Side-chain swaps in a minibinder against an Enterobacterales DNA gyrase inhibitor

The starting design was a 90-residue minibinder set against the strands and adjoining loops of its target, the DNA gyrase inhibitor of Enterobacterales. All structures and outcomes described here were computed, and none reflects a measured affinity.

Target sequence: MKTSIVERPAQHWVGYRLQGPWQETVPQGFAQLKDWVARHALQGEWMAIYYGNPQVVPPQELSVETVLTVPADFALAVGEGIQHGTLAGGHYFHTCTEVQNNDFFSAWNAFFAQLQQRSDWQVDDRPCYEHYLSDGSQSGNWLLNMYIPVRPV

Starting design: SNAGKSLAEQMDDLVDEAEENGESLEELKEKLAELLREQPDLPSPLYLKVKERPGMNGSIRYDYSLSTELDENDPLYNEDYGWEVVEIRR

The two are predicted to dock like this:
Amino acid sequence: MKTSIVERPAQHWVGYRLQGPWQETVPQGFAQLKDWVARHALQGEWMAIYYGNPQVVPPQELSVETVLTVPADFALAVGEGIQHGTLAGGHYFHTCTEVQNNDFFSAWNAFFAQLQQRSDWQVDDRPCYEHYLSDGSQSGNWLLNMYIPVRPV
Amino acid sequence: SNAGKSLAEQMDDLVDEAEENGESLEELKEKLAELLREQPDLPSPLYLKVKERPGMNGSIRYDYSLSTELDENDPLYNEDYGWEVVEIRR
């Protein structure tokens, strides 16, 4: 697993915030977003932004934002339940990887283990996120960027 | 061999070989780009971003990232931040 520290800009987005187990809310949120995005002919980066540590937070209390990035000056008529927001910029621990058989849990555990071996960077109080490069909804295999927010120790 | 390796594993192997063998950034970029062009199910265009950085004891390390869009304000897009970008279109 190749990893790096990267600087990300603030990223403006449209999408849906859902509460509940991520195995249910992520597919549900993207299904709703795909329909909305198709009707509005938008292009951008597809991301899932995760809130809550699943090791200590009950699944029903977890939150996720399933989103498409938009330009900073994007003007949106409010409607259809679509939301907008900004993912904070800053330093992130990064990998580009492939998740097999929808095993995101093992992939994230391995990714966090790589960060824990470092003494120069620590997790920051910002959400972790995934940026999808392929749609593995049928195959179970996903090419994606994974990001953990970090700050200097 | 490449049998049973994921695309990400194959890309990481090319980076490891480039670091071990002292390959140039340009050689690594072309190998990664060729591997990505061979993939039938990836989006088009796809942007490969590669950066050279110093490693320990004068060694060279390479980082890479992929995206489906370019944002001129994104450090991972911009050569002024040390990233070189290759557009892969099928």

At the start of the binder's first helix, L7 and A8 met target E98, while D12, V15, D16 and E19 gathered around target K2. In the binder's second strand, Y64 and L66 lay against target C96, and L66 shared target L133 with binder P43. The following loop reached target E45 through T68 and E69, and target V6 to P9 through D74, P75 and L76. Each candidate was compared with its parent, the best design up to that point.

1. L66V shortened a binder strand residue that touched target C96 and L133 and made a backbone hydrogen bond to N145. The candidate ranked far lower than the parent. No reliable pose emerged, though valine may be too short, or branched too near the backbone, for this nonpolar patch.

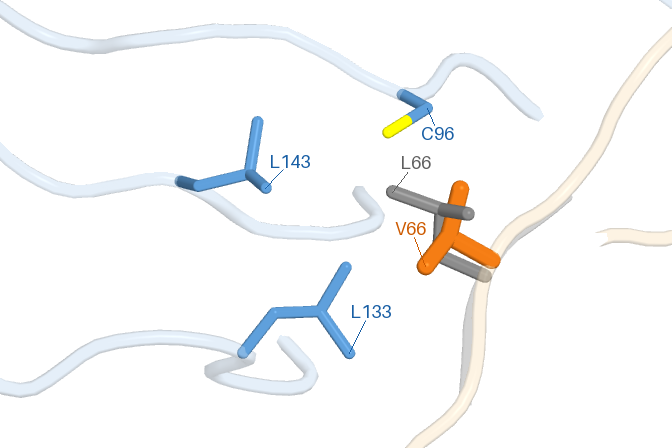
L66V with target C96, L133 and L143, showing the old side chain in gray, the new one in orange and target residues in blue. These views use one predicted model apiece and draw its polar contacts as dashes; a bond that most other predictions lack is treated as absent in the text.

2. S67V replaced the next strand residue, which only grazed target E45, H131 and L133. The modelled interface deteriorated sharply, and the binder could not be placed with confidence. A branched, nonpolar group may fit poorly in this partly polar spot.

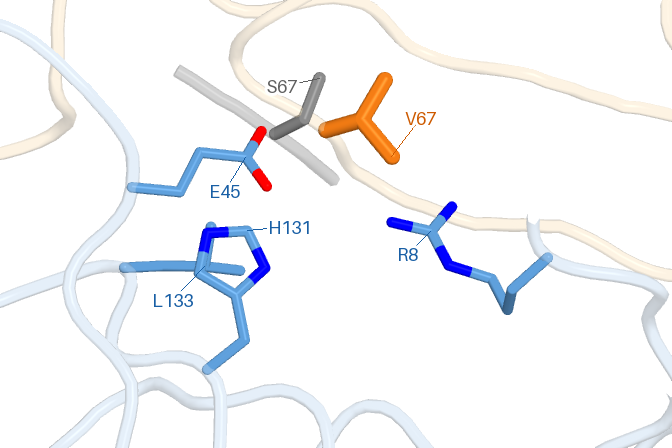
S67V with target R8, E45, H131 and L133.

3. P43V exchanged the binder loop proline that rested on target L133. This candidate underperformed badly in silico and gave no dependable pose. Since valine is also nonpolar, the loss may reflect proline's ring shape or its restraint of the loop.

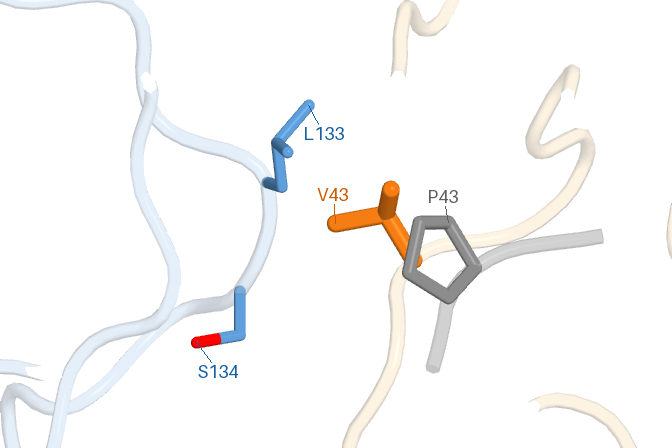
P43V with target L133 and S134.

4. L66W put a large aromatic ring in place of the leucine lying on target C96 and L133. Binding was predicted to be far weaker. The pose was uncertain, but tryptophan plausibly needed more room than the site offered.

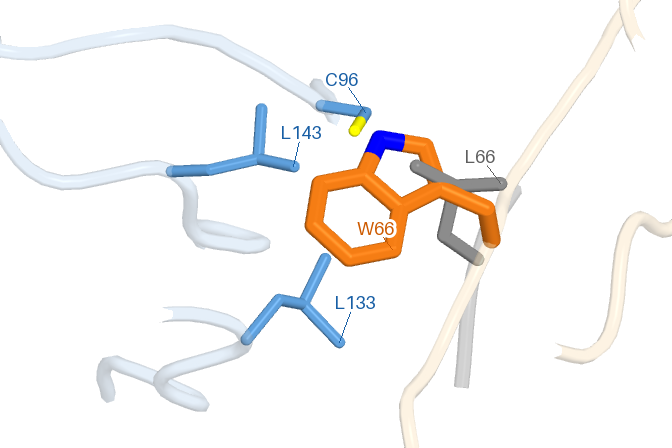
L66W, laid onto the parent's pose, with target C96, L133 and L143.

5. L7N placed an amide in the first helix, at a residue whose backbone hydrogen-bonded to target E98. The candidate was inferior by the score. The binder adopted a different pose, in which N7 had no consistent target contact, suggesting that leucine helped to seat this end of the helix.

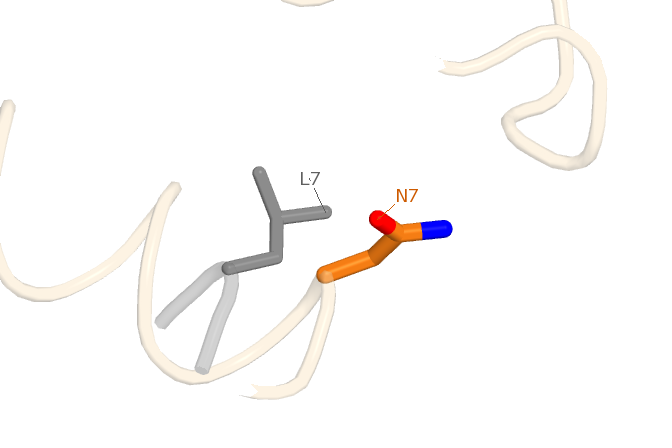
L7N, with the parent binder laid onto the new pose and no target residue near enough to draw.

6. L66P introduced proline where leucine touched target C96 and L133 and bonded through its backbone to N145. The rank was essentially unchanged, and the parent was kept. P66 preserved all of these contacts, implying that the bond used its carbonyl, since proline has no backbone NH. Binder L7 and L42 gained contact with target L143, T68 traded a hydrogen bond to target E45 for one to H131, and binder E69 lost its bond to target G44. These shifts may have cancelled out.

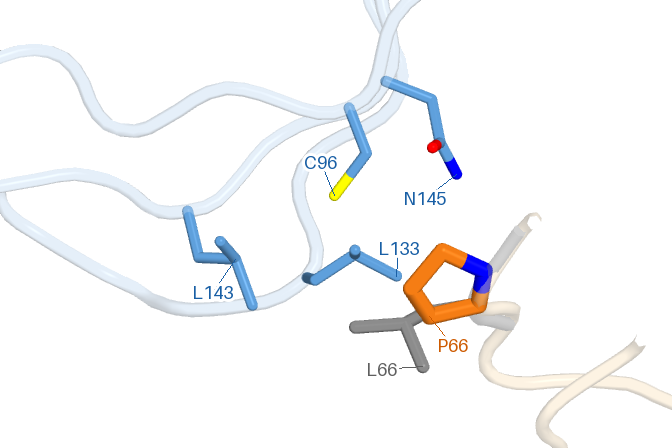
L66P with target C96, L133, L143 and N145.

7. L76Q gave a polar side chain to a binder loop position that lay against target V6 and R8. The candidate ranked higher and became the parent. Q76 stayed against V6 and hydrogen-bonded to R8, so a neutral amide probably suited the arginine better than leucine had. Elsewhere, binder L7 gained contact with target L143, and binder E69 lost its bond to the target G44 backbone.

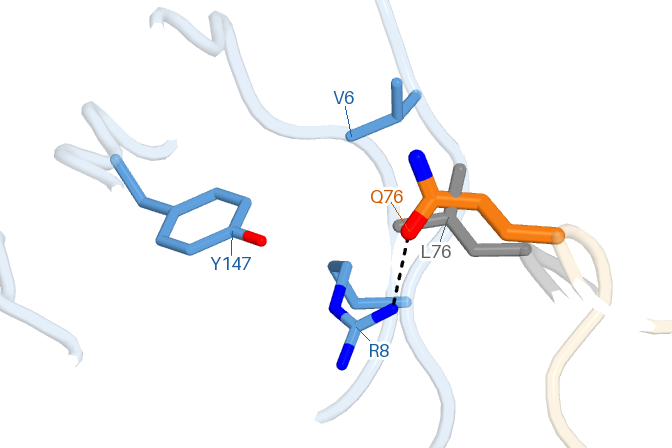
L76Q with target V6, R8 and Y147.

8. Q76D replaced that glutamine, which touched target V6 and bonded to R8, with a shorter, acidic residue. The design was predicted to bind much more weakly. D76 formed a salt bridge with R8 but left V6, and binder R61 came close to the like-charged target K2. The salt bridge may not have repaid the cost of stripping water from a carboxylate, although the contacts did not clearly explain so large a drop.

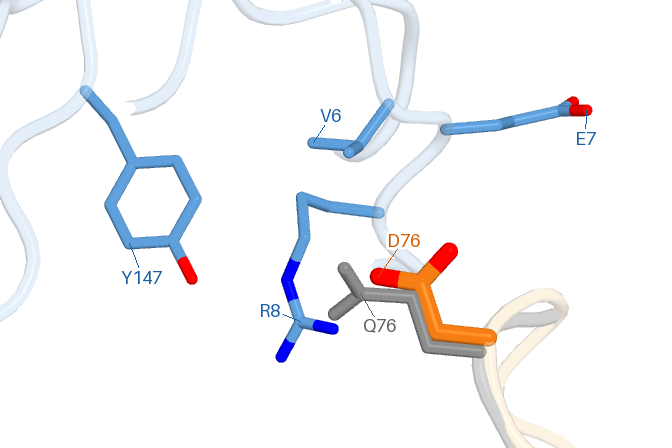
Q76D with target V6, E7, R8 and Y147.

9. P43A substituted alanine for the loop proline on target L133. It ranked far below the parent. A43 still touched L133 and added a backbone-to-backbone hydrogen bond with it, and binder L46 also reached L133. However, binder D63 left target S4, and binder T68 lost its bonds to target E45. As with valine, removing proline may have loosened a loop that positioned other parts of the interface.

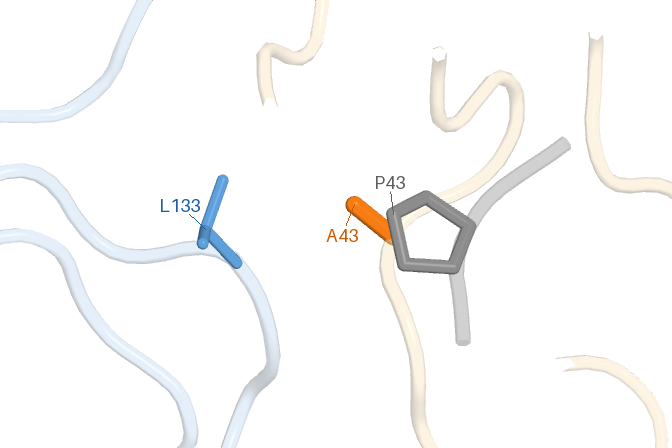
P43A with target L133.

10. A8N enlarged a small helix residue nestled against target T97 and E98. The modelled interface deteriorated greatly, leaving no trustworthy pose. Asparagine's amide may have been hard to accommodate so close to the target strand.

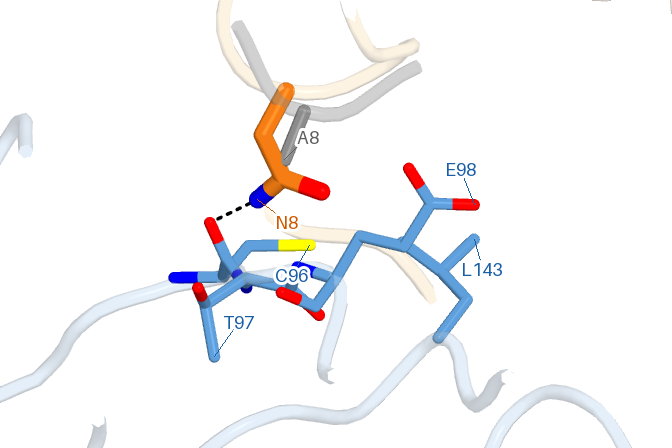
A8N with target C96, T97, E98 and L143.

11. L7K put a positive charge at the helix leucine, which in this parent touched target L143 as well as bonding through its backbone to E98. The candidate was far inferior by the score. The pose changed, and K7 found no stable partner on the target. Together with L7N, this pointed to a need for a nonpolar side chain here.

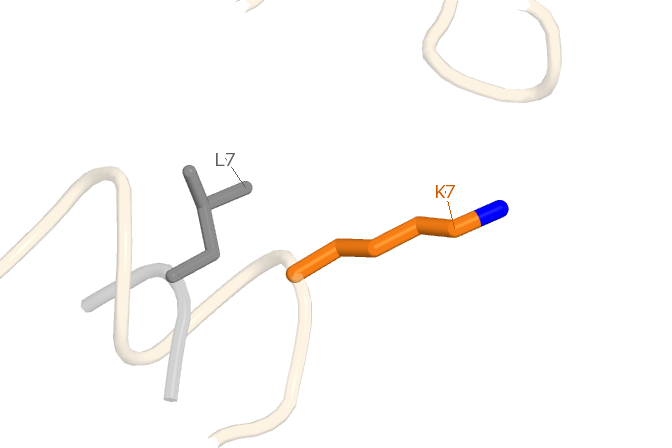
L7K, with the parent binder laid onto the new pose and no target residue near enough to draw.

12. Y81K changed a binder loop tyrosine that only brushed target E7. The candidate performed about as well as the parent in silico and was not carried forward. K81 made no lasting target contact, and binder A8 lost its contact with target E98. Position 81 appeared to contribute little to the interface.

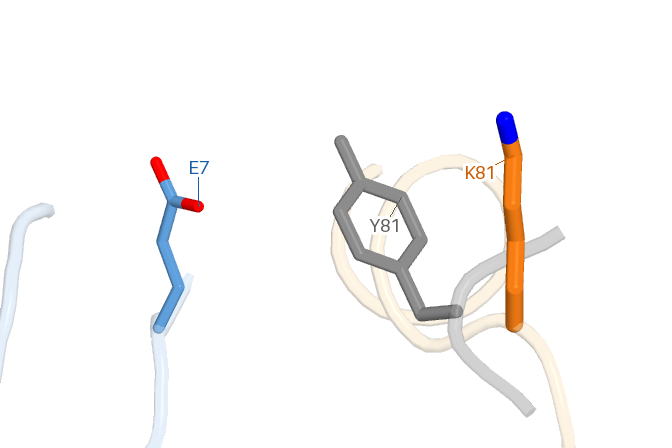
Y81K with target E7.

13. S65Q lengthened a binder strand residue in marginal contact with target H94, N145 and Y147. Predicted binding weakened greatly. Q65 hydrogen-bonded to Y147 and binder Q76 reached target E7, but binder T68 lost a hydrogen bond to target E45. The longer side chain may have disturbed the strand's fit, though the contacts alone did not account for the size of the loss.

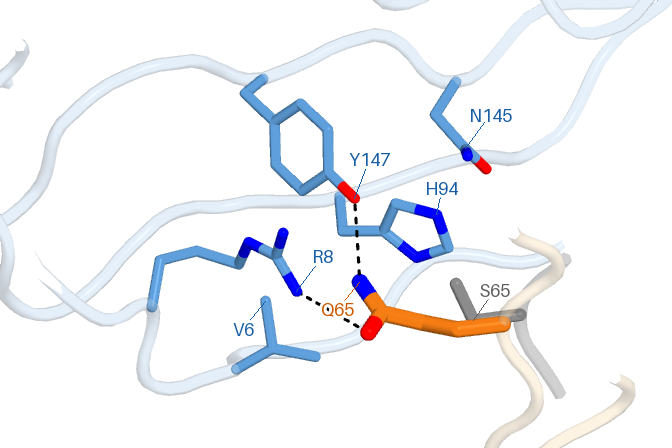
S65Q with target V6, R8, H94, N145 and Y147.

14. L66M substituted an unbranched side chain for the leucine on target C96 and L133. The candidate outperformed the parent in silico and replaced it. M66 kept L133 and the backbone bond to target N145, and touched L143 in place of C96, while binder Q76 lost contact with target V6. Flexible methionine probably conformed to a patch that had tolerated leucine and proline but neither β-branched valine nor bulky tryptophan.

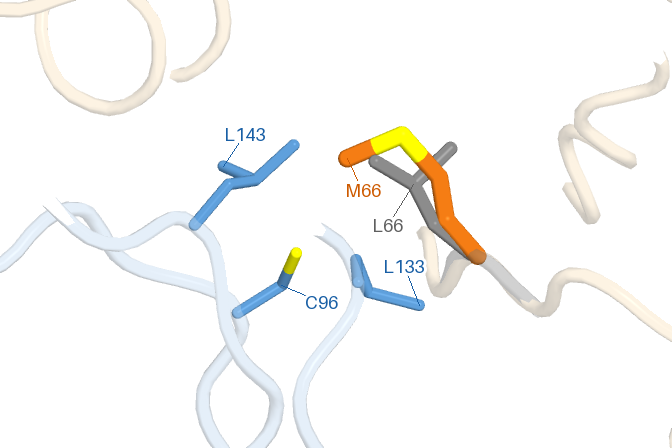
L66M with target C96, L133 and L143.

15. A8T added a hydroxyl and a methyl group to the helix alanine beside target T97 and E98. The modelled interface improved, and the swap joined L76Q and L66M in the parent. T8 lay against target C96 and T97 and hydrogen-bonded to the E98 backbone. Unlike asparagine, tried in an earlier parent, threonine apparently offered both nonpolar contact and a donor at suitably short reach.

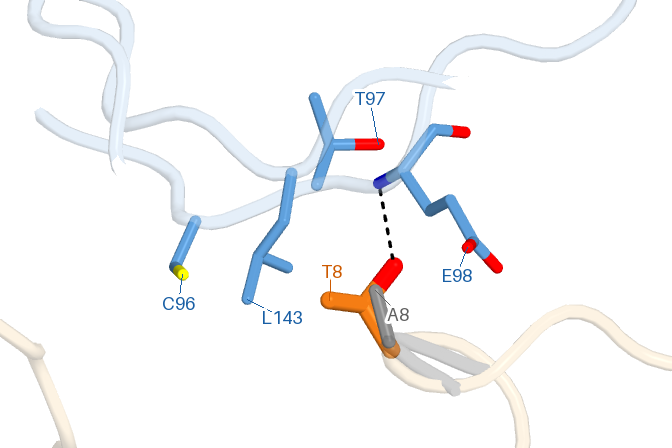
A8T with target C96, T97, E98 and L143.

16. S65K placed a long, charged side chain at the strand serine that skimmed target H94, N145 and Y147. The candidate ranked far lower, and its placement was unreliable. Taken with S65Q, the result suggested that there was little room for a long residue here.

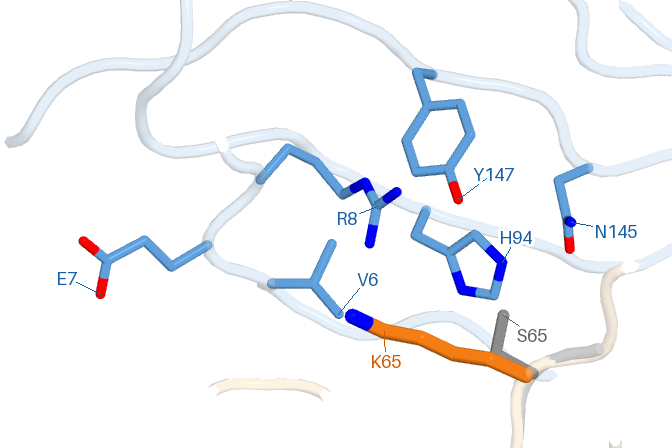
S65K, laid onto the parent's pose, with target V6, E7, R8, H94, N145 and Y147.

17. E69S shortened a binder loop residue that lay against target G44 and E45 and bonded to E45 through its backbone. Predicted binding was about the same, so the parent was retained. S69 kept the backbone bond and added a further hydrogen bond to E45, which may have offset the lost packing.

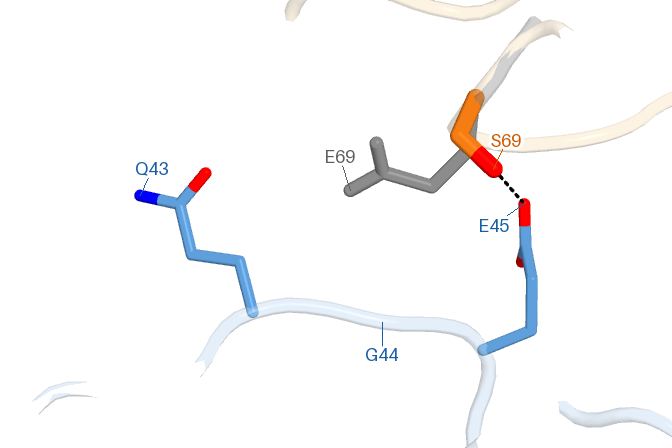
E69S with target Q43, G44 and E45.

The best design was candidate 15, which carried A8T, L66M and L76Q. It ranked far higher than the starting design, and its interface was predicted with confidence.

Final design: SNAGKSLTEQMDDLVDEAEENGESLEELKEKLAELLREQPDLPSPLYLKVKERPGMNGSIRYDYSMSTELDENDPQYNEDYGWEVVEIRR

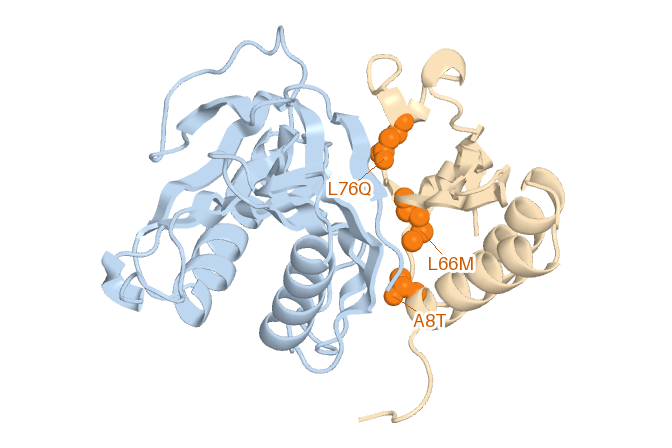
The final complex, with the target in pale blue, the binder in pale orange and the side chains from A8T, L66M and L76Q as orange spheres.

Overall, the predictions favored a binder that covered the target's nonpolar patch of C96, L133 and L143. This called for flexible methionine at binder position 66, proline at 43, leucine at 7 and, at 8, a compact threonine able to bond to the target E98 backbone. Opposite target R8, neutral glutamine at 76 was preferred to leucine or aspartate. The best model also retained salt bridges from binder D16 and E19 to target K2 and from binder D74 to target R8, although no swap tested these. Backbone hydrogen bonds to target E45, E98 and N145 persisted too, and the side chains at binder positions 69 and 81 seemed to matter little.

The predictions disfavored valine or tryptophan at binder position 66, polar or charged residues at 7, asparagine at 8, loss of the proline at 43, and larger residues in place of the serines at 65 and 67. A new hydrogen bond or salt bridge was not enough in itself, as Q76D, P43A and S65Q each gained one and still ranked far lower.